Side-chain replacements in an antibody against a GST N-terminal domain protein

The target is a GST N-terminal domain-containing protein from Alphaproteobacteria: MTETPFAPVLFLKAGCPFCMKVRLFLLEAGQLDGVVLREFAPGTEEETEIRGLLGPVVETVTFPAAELTPGSFTTESDAIVAHFAARAGVEPAALPTYQSYLNGVFKNLGALYRENMDLKKRLPPA

The starting binder is an antibody Fv, with a heavy chain (HC) and a light chain (LC): VH: QVQLVQSGAEVKKPGASVKVSCKAFGYIFIKYFIHWVRQAPGQGLEWVGWIIPYSGMTNYAQKFQGRVTMTRDTSISTAYMELSRLRSDDTAVYYCARYDGVYGAFDIWGQGTMVTVSS VL: DIQMTQSPSSVSASVGDRVTIACRASESIDKELNWYQQRPGKAPQLLIYAASSLASGVPSRFSGSGSGTDFTLTINSLQPEDFATYYCQQSKSSRRTFGGGTKLEIK

Here is the predicted structure of the unmutated complex.
């Protein structure tokens, strides 16, 4: 039986910092060409379709999501990065562009998001 | 082993409805979408819509909105497509196809169901 | 909807020839492009997915390439069983669309 070589599949949500984290890691680690990307914009029929695909195979549908080996799905960005880091023989801490994103824009976005959520909790219910 | 088996040919008059069935064998029905694609005699392939057997959610091509209804019965691993208010230009072979959503492709097709609409 | 334009609509070729079929999308579909082969009187069969990946059991004389809007299917060294109609199909949009088809005939 001839088997098509398996390429990992990534499900990415446009505008998601964790999705960018995975994409940037893959690019700098030289792994991006070896994956199939399924990217969608929030609020579209494509989002509905991708959530429908993942619903029966993950406990909670969040993004990024990946099928890393046949039938094996994960929704943790650090687990996805770890998988490809091991495959590439690359230490994520040694990748300067990836680390600059994590320690810069990504970290700052997380701080601003948390501050925004705290501020929203102080607002009257709509 | 893995296959989709469709119901037999139908002859209908304009204005009637037709319901085509598509029974899945050899795989877990709720893990894959079912798409419906039609082909008029001598013409190309035309996408009709999809159904998610897991949830029952559907999406239809704009051309068929309001005339097509896709359903499924998970207990017998069967998908259905019903097309109402039939016209002569609905004469076609109707295929169901299993969609491997990870790769975005129709990897298993039913044998097709000829629907003829004639006055 | 994303329009898919195939060319040529038909091509005549001989066994052993190399044939290239083009497919153009009306907007970028990245690599979410599939090719199907349909023999007369039969259901279509998946040939290539994700622009360039061969489906199971497809001979290596078939290849696909492209990204964005422009895609090609190439058949090297045509065999008698390759005379069929070929369709491209985009999967970028939830609303799938097919190209008009390319009929490959024996010369």
């Amino acid at each position: 039986m001839t088997e098509t070589p398996f390429a990992p599949v990534l499900f990415l949500k446009a505008g998601c910092p964790f999705c960018m984290k995975v994409r940037l890691f893959l690019l700098e680690a030289g792994q991006l060409d070896g994956v199939v990307l399924r990217e969608f914009a929030p609020g579209t029929e494509e989002e509905t379709e991708i959530r429908g695909l993942l619903g029966p195979v993950v406990e909670t549908v969040t993004f990024p999501a990946a099928e890393l080996t046949p039938g094996s799905f994960t929704t943790e960005s650090d687990a996805i990065v770890a998988h490809f880091a091991a495959r590439a023989g690359v230490e994520p801490a040694a990748l300067p562009t990836y680390q600059s994103y994590l320690n810069g824009v990504f970290k700052n976005l997380g701080a601003l998001y948390r501050e925004n959520m705290d501020l929203k909790k102080r607002l009257p219910p709509a | 082993q893995v296959q989709l088996v469709q119901s037999g040919a139908e002859v209908k008059k304009p204005g009637a409805s037709v319901k085509v069935s598509c029974k899945a064998f050899g795989y877990i029905f709720i893990k894959y979408f079912i798409h419906w694609v039609r082909q008029a005699p001598g013409q190309g392939l035309e996408w009709v819509g999809w159904i998610i057997p897991y949830s029952g959610m559907t999406n239809y091509a704009q051309k068929f909105q309001g005339r097509v209804t896709m359903t499924r019965d998970t207990s017998i691993s069967t998908a259905y497509m019903e097309l109402s208010r039939l016209r002569s230009d609905d004469t076609a072979v109707y295929y169901c196809a299993r969609y491997d959503g990870v790769y975005g492709a129709f990897d298993i097709w039913g044998q097709g169901t000829m629907v003829t609409v004639s006055s | 909807d994303i329009q898919m334009t195939q060319s040529p609509s038909s091509v005549s070729a001989s066994v052993g020839d190399r044939v290239t079929i083009a497919c153009r999308a009306s907007e970028s579909i990245d690599k979410e492009l599939n090719w199907y082969q349909q023999r007369p009187g039969k259901a279509p069969q998946l040939l290539i997915y994700a622009a360039s990946s061969l489906a199971s059991g497809v001979p290596s004389r078939f290849s696909g390439s492209g990204s964005g809007t422009d895609f090609t299917l190439t058949i090297n060294s045509l065999q008698p069983e390759d005379f069929a109609t070929y369709y491209c199909q985009q999967s970028k949009s939830s609303r799938r669309t097919f190209g008009g088809g390319t009929k490959l005939e024996i010369k």

The site includes a target helix bearing Glu45, Glu46, Glu49 and Leu53, the loop at Pro56, strand residues Val9, Arg38 and Glu67, and the N-terminal stretch around Thr4 and Phe6. Binder residues always carry HC or LC, and all others belong to the target. Numbering runs sequentially along each chain. All structures and binding effects here are inferred by computation, not observed in experiments.

Each variant is made from the baseline, the best design up to that point.

Q: True or false: the variant with HC valine 102 to arginine and LC arginine 95 to lysine is predicted to bind less tightly than the starting design.

A: False; it is predicted to bind more tightly, and becomes the baseline. HC Val102 rests against Val9, Glu67 and Phe73, whereas the arginine lies against Phe6 and forms a salt bridge with Glu67. LC Lys95 keeps the salt bridge to Glu45, with less packing. Giving Glu67 a charged partner plausibly helps, but neither replacement is tested alone.

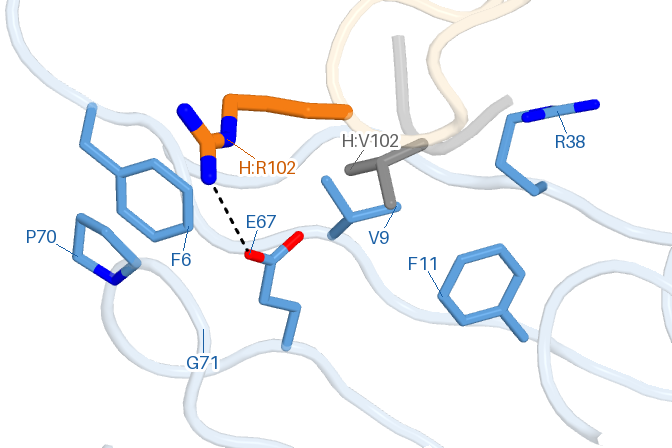
HC valine 102 (gray) to arginine (orange), with target residues including Phe6, Val9 and Glu67 in blue. Only one of the repeated predictions is pictured each time, with dashes for its possible hydrogen bonds; a bond that most other predictions lack is treated as absent in the text.

Q: If we change HC tyrosine 54 to threonine and HC asparagine 59 to arginine, do we lose affinity?

A: Yes, predicted affinity falls sharply. In the baseline, HC Tyr54 covers Gly55 and Pro56, while HC Asn59 grazes Glu45. The variant cannot be placed reliably on the target, so its contacts cannot show which replacement is responsible.

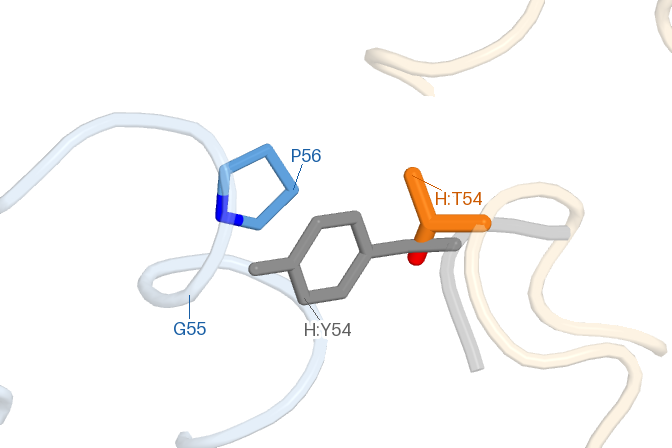
HC tyrosine 54 to threonine, beside Gly55 and Pro56.

Q: Is HC asparagine 59 to tyrosine deleterious to binding?

A: Yes, it is predicted to be deleterious. The ring settles against Glu45, and small contacts appear elsewhere, but LC Lys95 loses its salt bridge to that glutamate. The added packing may not repay the lost charge pair.

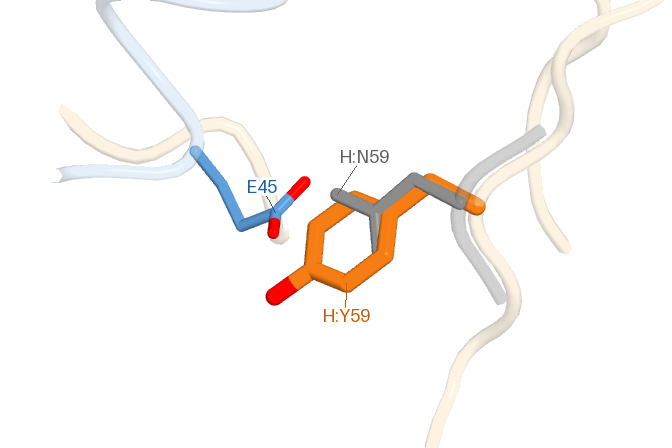
HC asparagine 59 to tyrosine, with Glu45.

Q: Gain, loss or no change from HC asparagine 59 to aspartate?

A: A large predicted loss, with no dependable model of the complex. Aspartate is nearly the same size as asparagine, so repulsion from nearby Glu45 is a reasonable guess.

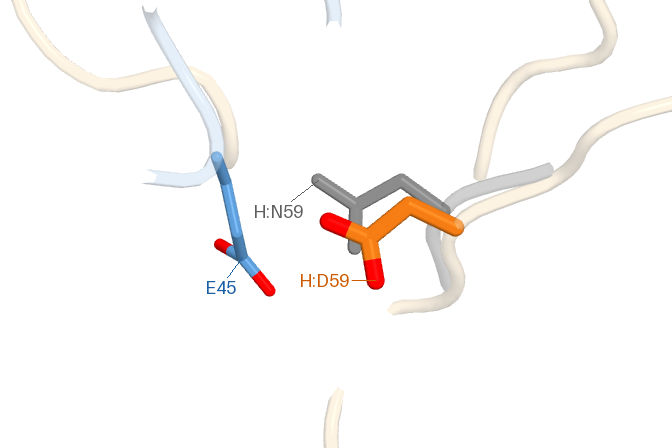
HC asparagine 59 to aspartate near Glu45, overlaid on the baseline pose.

Q: If you tried HC asparagine 59 to lysine, what outcome for binding would you anticipate?

A: A steep decline is predicted, and the binding geometry is again uncertain. A positive charge near Glu45 looks attractive, yet both charges fare badly here, and tyrosine also loses ground. The position seems to prefer a small, neutral side chain.

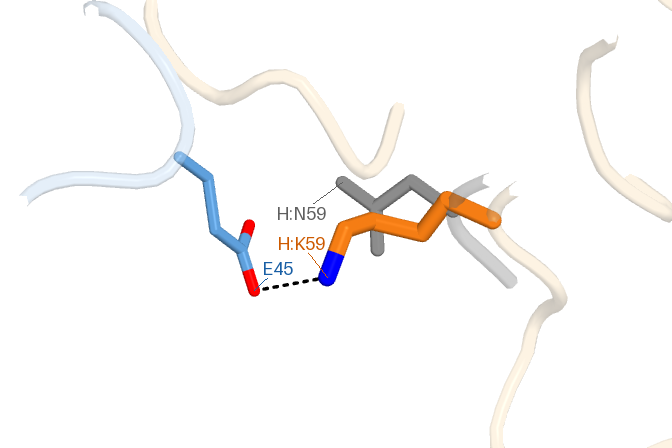
HC asparagine 59 to lysine, with Glu45.

Q: True or false: the variant with HC tyrosine 99 to arginine and LC serine 94 to asparagine is predicted to bind less tightly than the baseline.

A: True, and the predicted drop is large. In the baseline, HC Tyr99 hydrogen-bonds to Arg38 and touches Leu53. LC Ser94 nestles against Glu45 and Glu46, with hydrogen bonds to Glu46 and Glu49. No trustworthy pose emerges for the variant. The arginine might repel Arg38, or the asparagine might fit the serine's niche poorly.

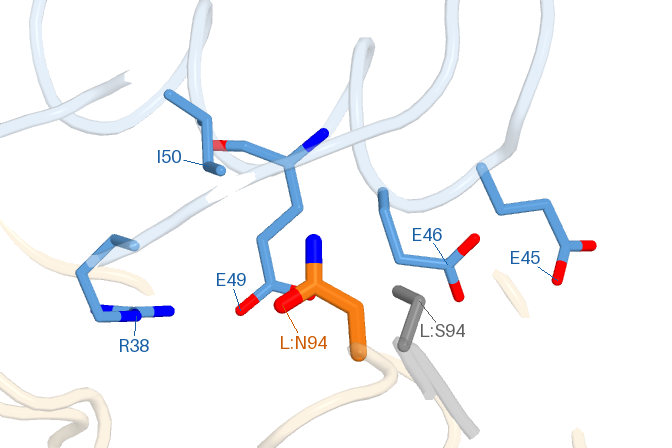
LC serine 94 to asparagine near Glu45, Glu46 and Glu49, overlaid on the baseline pose.

Q: If we change HC tyrosine 54 to glycine, do we lose affinity?

A: No, predicted affinity is roughly kept, and the baseline stands. Glycine gives up the packing on Gly55 and Pro56 and makes no lasting contact, so the ring appears dispensable. This casts suspicion on HC Arg59 in the earlier pair, although HC Thr54 is never tested alone.

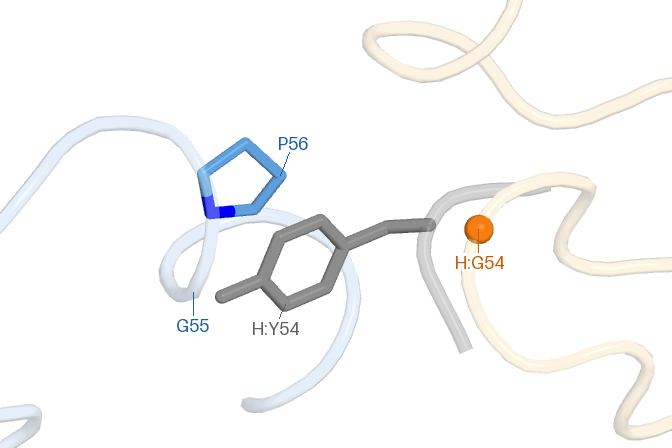
HC tyrosine 54 to glycine, beside Gly55 and Pro56.

Q: Is HC phenylalanine 33 to isoleucine deleterious to binding?

A: No; it is predicted to be highly advantageous, and it joins the baseline. Isoleucine keeps the ring's contacts with Glu49 and Leu53 but drops Gly52. Meanwhile HC Ile52 reaches Thr48, and LC Arg96 no longer sits close to the like-charged Arg38. A smaller hydrophobic side chain may let the helix seat more comfortably.

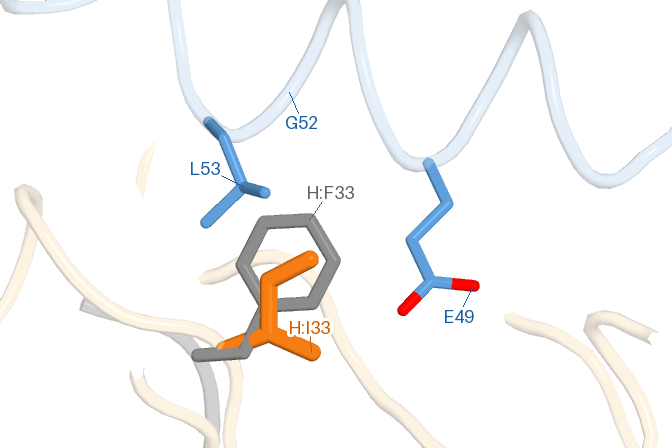
HC phenylalanine 33 to isoleucine, with Glu49, Gly52 and Leu53.

Q: Gain, loss or no change from HC glycine 101 to tyrosine?

A: A predicted gain, which is carried forward. The backbone hydrogen bond to Arg38 survives, while the new side chain lies against Val9, Phe11, Leu53 and Glu67 and hydrogen-bonds to that glutamate. Tyrosine seems well suited to a greasy patch with an acidic edge, enough to offset the packing lost by HC Ile52 and HC Met57 on Thr48 and by HC Tyr99 on Leu53.

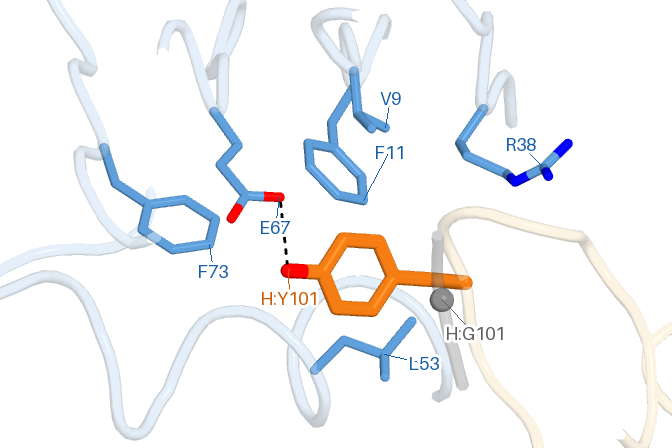
HC glycine 101 to tyrosine, among Val9, Phe11, Arg38, Leu53 and Glu67.

Q: If you tried HC tyrosine 99 to arginine with LC serine 94 to glycine, what outcome would you anticipate?

A: A severe decline in predicted binding, with no reliable pose. By now HC Tyr99 only brushes Arg38, Glu49 and Leu53, while LC Ser94 retains its hydrogen bonds in the baseline. Glycine removes the serine hydroxyl, but both variants with HC Arg99 also alter this serine, so the effects cannot be separated.

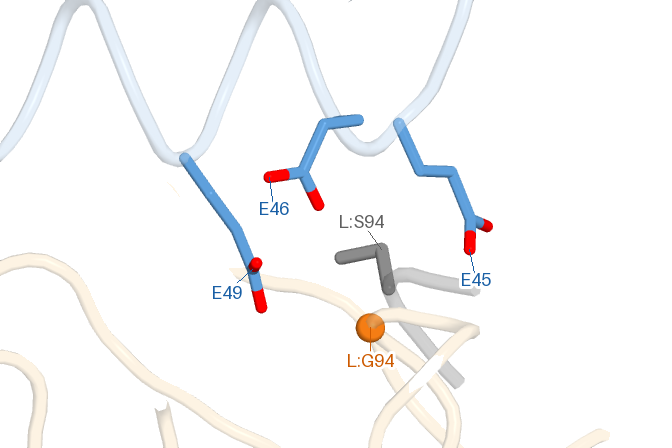
LC serine 94 to glycine, with Glu45, Glu46 and Glu49.

Q: True or false: the HC tyrosine 103 to threonine variant is predicted to bind less tightly than the baseline.

A: False; computed binding is roughly equal, and tyrosine stays. Its packing and hydrogen bond with Thr4 give way to a glancing contact with Arg38, suggesting that this hold on the N-terminal stretch adds little.

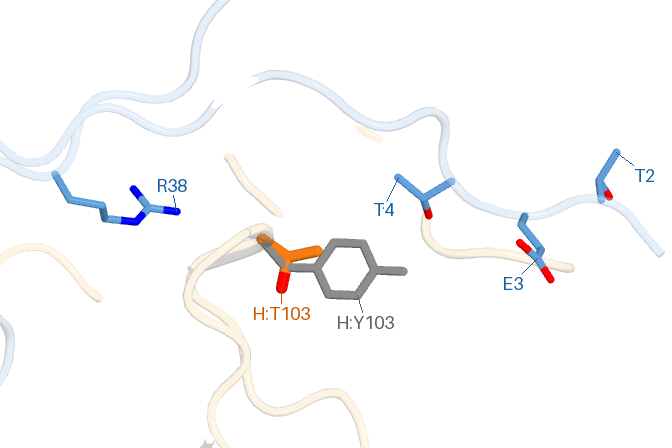
HC tyrosine 103 to threonine, near Thr4 and Arg38.

Q: If we change HC methionine 57 to aspartate, do we lose affinity?

A: No, modelled affinity holds about level. Methionine hardly reaches Thr48, whereas aspartate sits against it and HC Ile52 regains its contact there. The extra contacts bring no clear benefit, and the replacement is not kept.

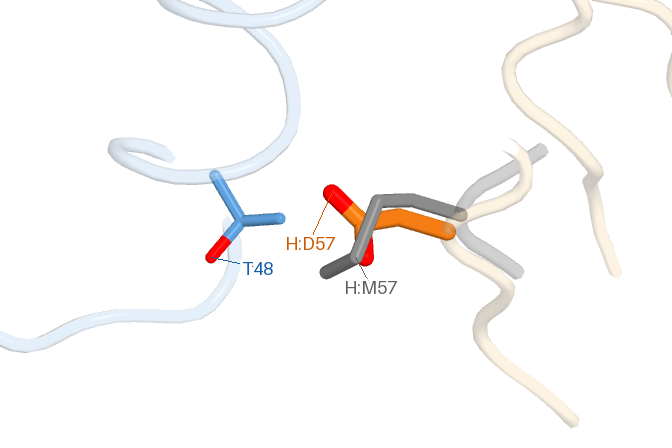
HC methionine 57 to aspartate, beside Thr48.

Q: Is HC tyrosine 54 to tryptophan deleterious to binding?

A: No, it is predicted to be neutral, leaving the baseline unchanged. Tryptophan still covers Gly55 and Pro56 but lacks the hydrogen bond that tyrosine now makes to the Gly55 backbone. As with glycine, side-chain size seems to matter little here.

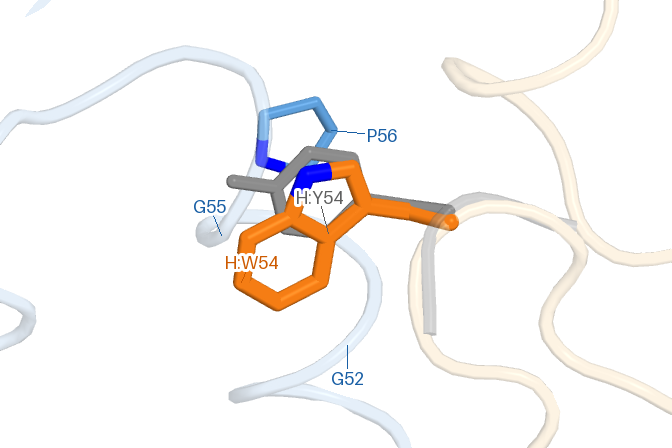
HC tyrosine 54 to tryptophan, with Gly52, Gly55 and Pro56.

Q: Gain, loss or no change from HC tyrosine 103 to aspartate?

A: No appreciable change is predicted, so tyrosine remains. Aspartate loses the Thr4 contacts and only skims Arg38, forming no salt bridge despite the opposite charges.

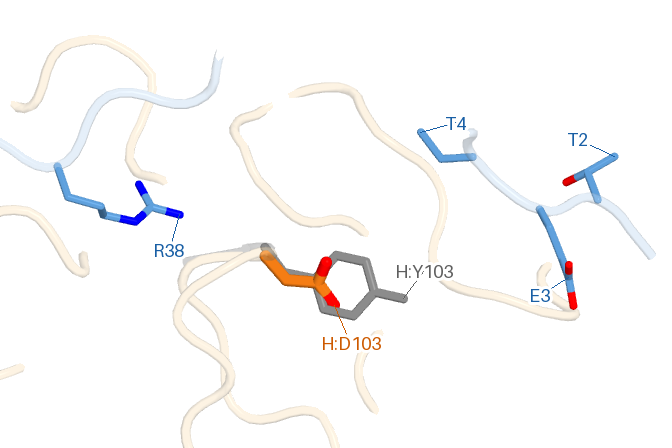
HC tyrosine 103 to aspartate, near Thr4 and Arg38.

Q: If you tried HC tyrosine 54 to phenylalanine with HC methionine 57 to aspartate, what would you anticipate?

A: Essentially no change in predicted binding, and neither is adopted. Phenylalanine keeps the packing on Gly55 and Pro56 without the hydrogen bond, while HC Asp57 and HC Ile52 meet Thr48. This matches the tolerance each position shows separately.

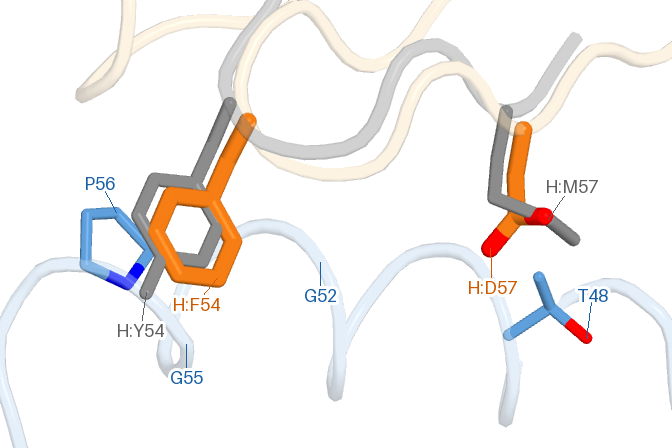
HC tyrosine 54 to phenylalanine and HC methionine 57 to aspartate, with Thr48, Gly55 and Pro56.

Q: True or false: the LC glutamate 32 to tyrosine variant is predicted to bind less tightly than the baseline.

A: False; expected binding is about equal, and glutamate stays. LC Glu32 forms a salt bridge with Arg38 in the starting design but scarcely touches it in the baseline, so there may be little to lose. Tyrosine hydrogen-bonds to the Leu37 backbone without evident advantage.

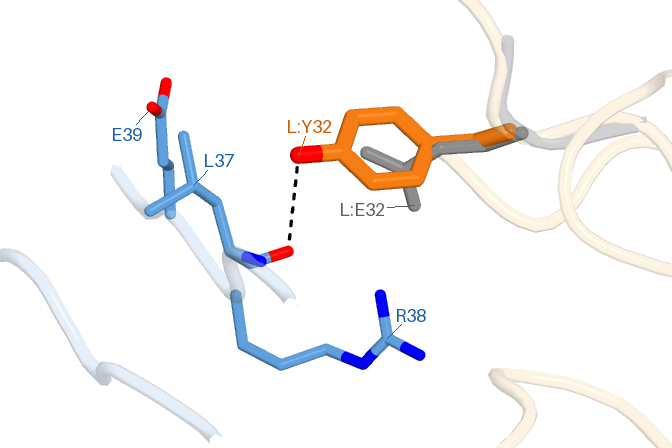
LC glutamate 32 to tyrosine, beside Leu37, Arg38 and Glu39.

The best design carries HC Ile33, HC Tyr101, HC Arg102 and LC Lys95. Its interface is modelled with confidence, and it is predicted to bind far better than the start.

Its sequence is: VH: QVQLVQSGAEVKKPGASVKVSCKAFGYIFIKYIIHWVRQAPGQGLEWVGWIIPYSGMTNYAQKFQGRVTMTRDTSISTAYMELSRLRSDDTAVYYCARYDYRYGAFDIWGQGTMVTVSS VL: DIQMTQSPSSVSASVGDRVTIACRASESIDKELNWYQQRPGKAPQLLIYAASSLASGVPSRFSGSGSGTDFTLTINSLQPEDFATYYCQQSKSSKRTFGGGTKLEIK

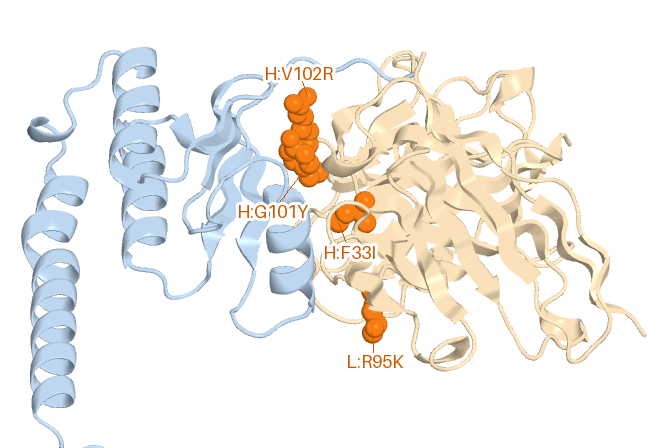
The final complex, with the target pale blue, the binder pale orange and side chains that differ from the start as orange spheres.

Against this target, the predictions favor a compact hydrophobic side chain at HC 33, facing Glu49 and Leu53, and a tyrosine at HC 101 that covers Val9 and Phe11 while hydrogen-bonding to Glu67. The favored design also meets the target's glutamates with positive charges: HC Arg102 with Glu67, LC Lys95 with Glu45 and LC Arg96 with Glu49. The first two are tested only together, and the third is never varied.

The predictions also favor keeping the small, neutral HC Asn59, which hydrogen-bonds to Glu45 in the final model, and avoiding charge or bulk there. They disfavor arginine at HC 99 combined with replacement of LC Ser94, so both original residues are best retained. HC 54, HC 57, HC 103 and LC 32 appear more permissive, with contacts coming and going at little predicted cost or benefit.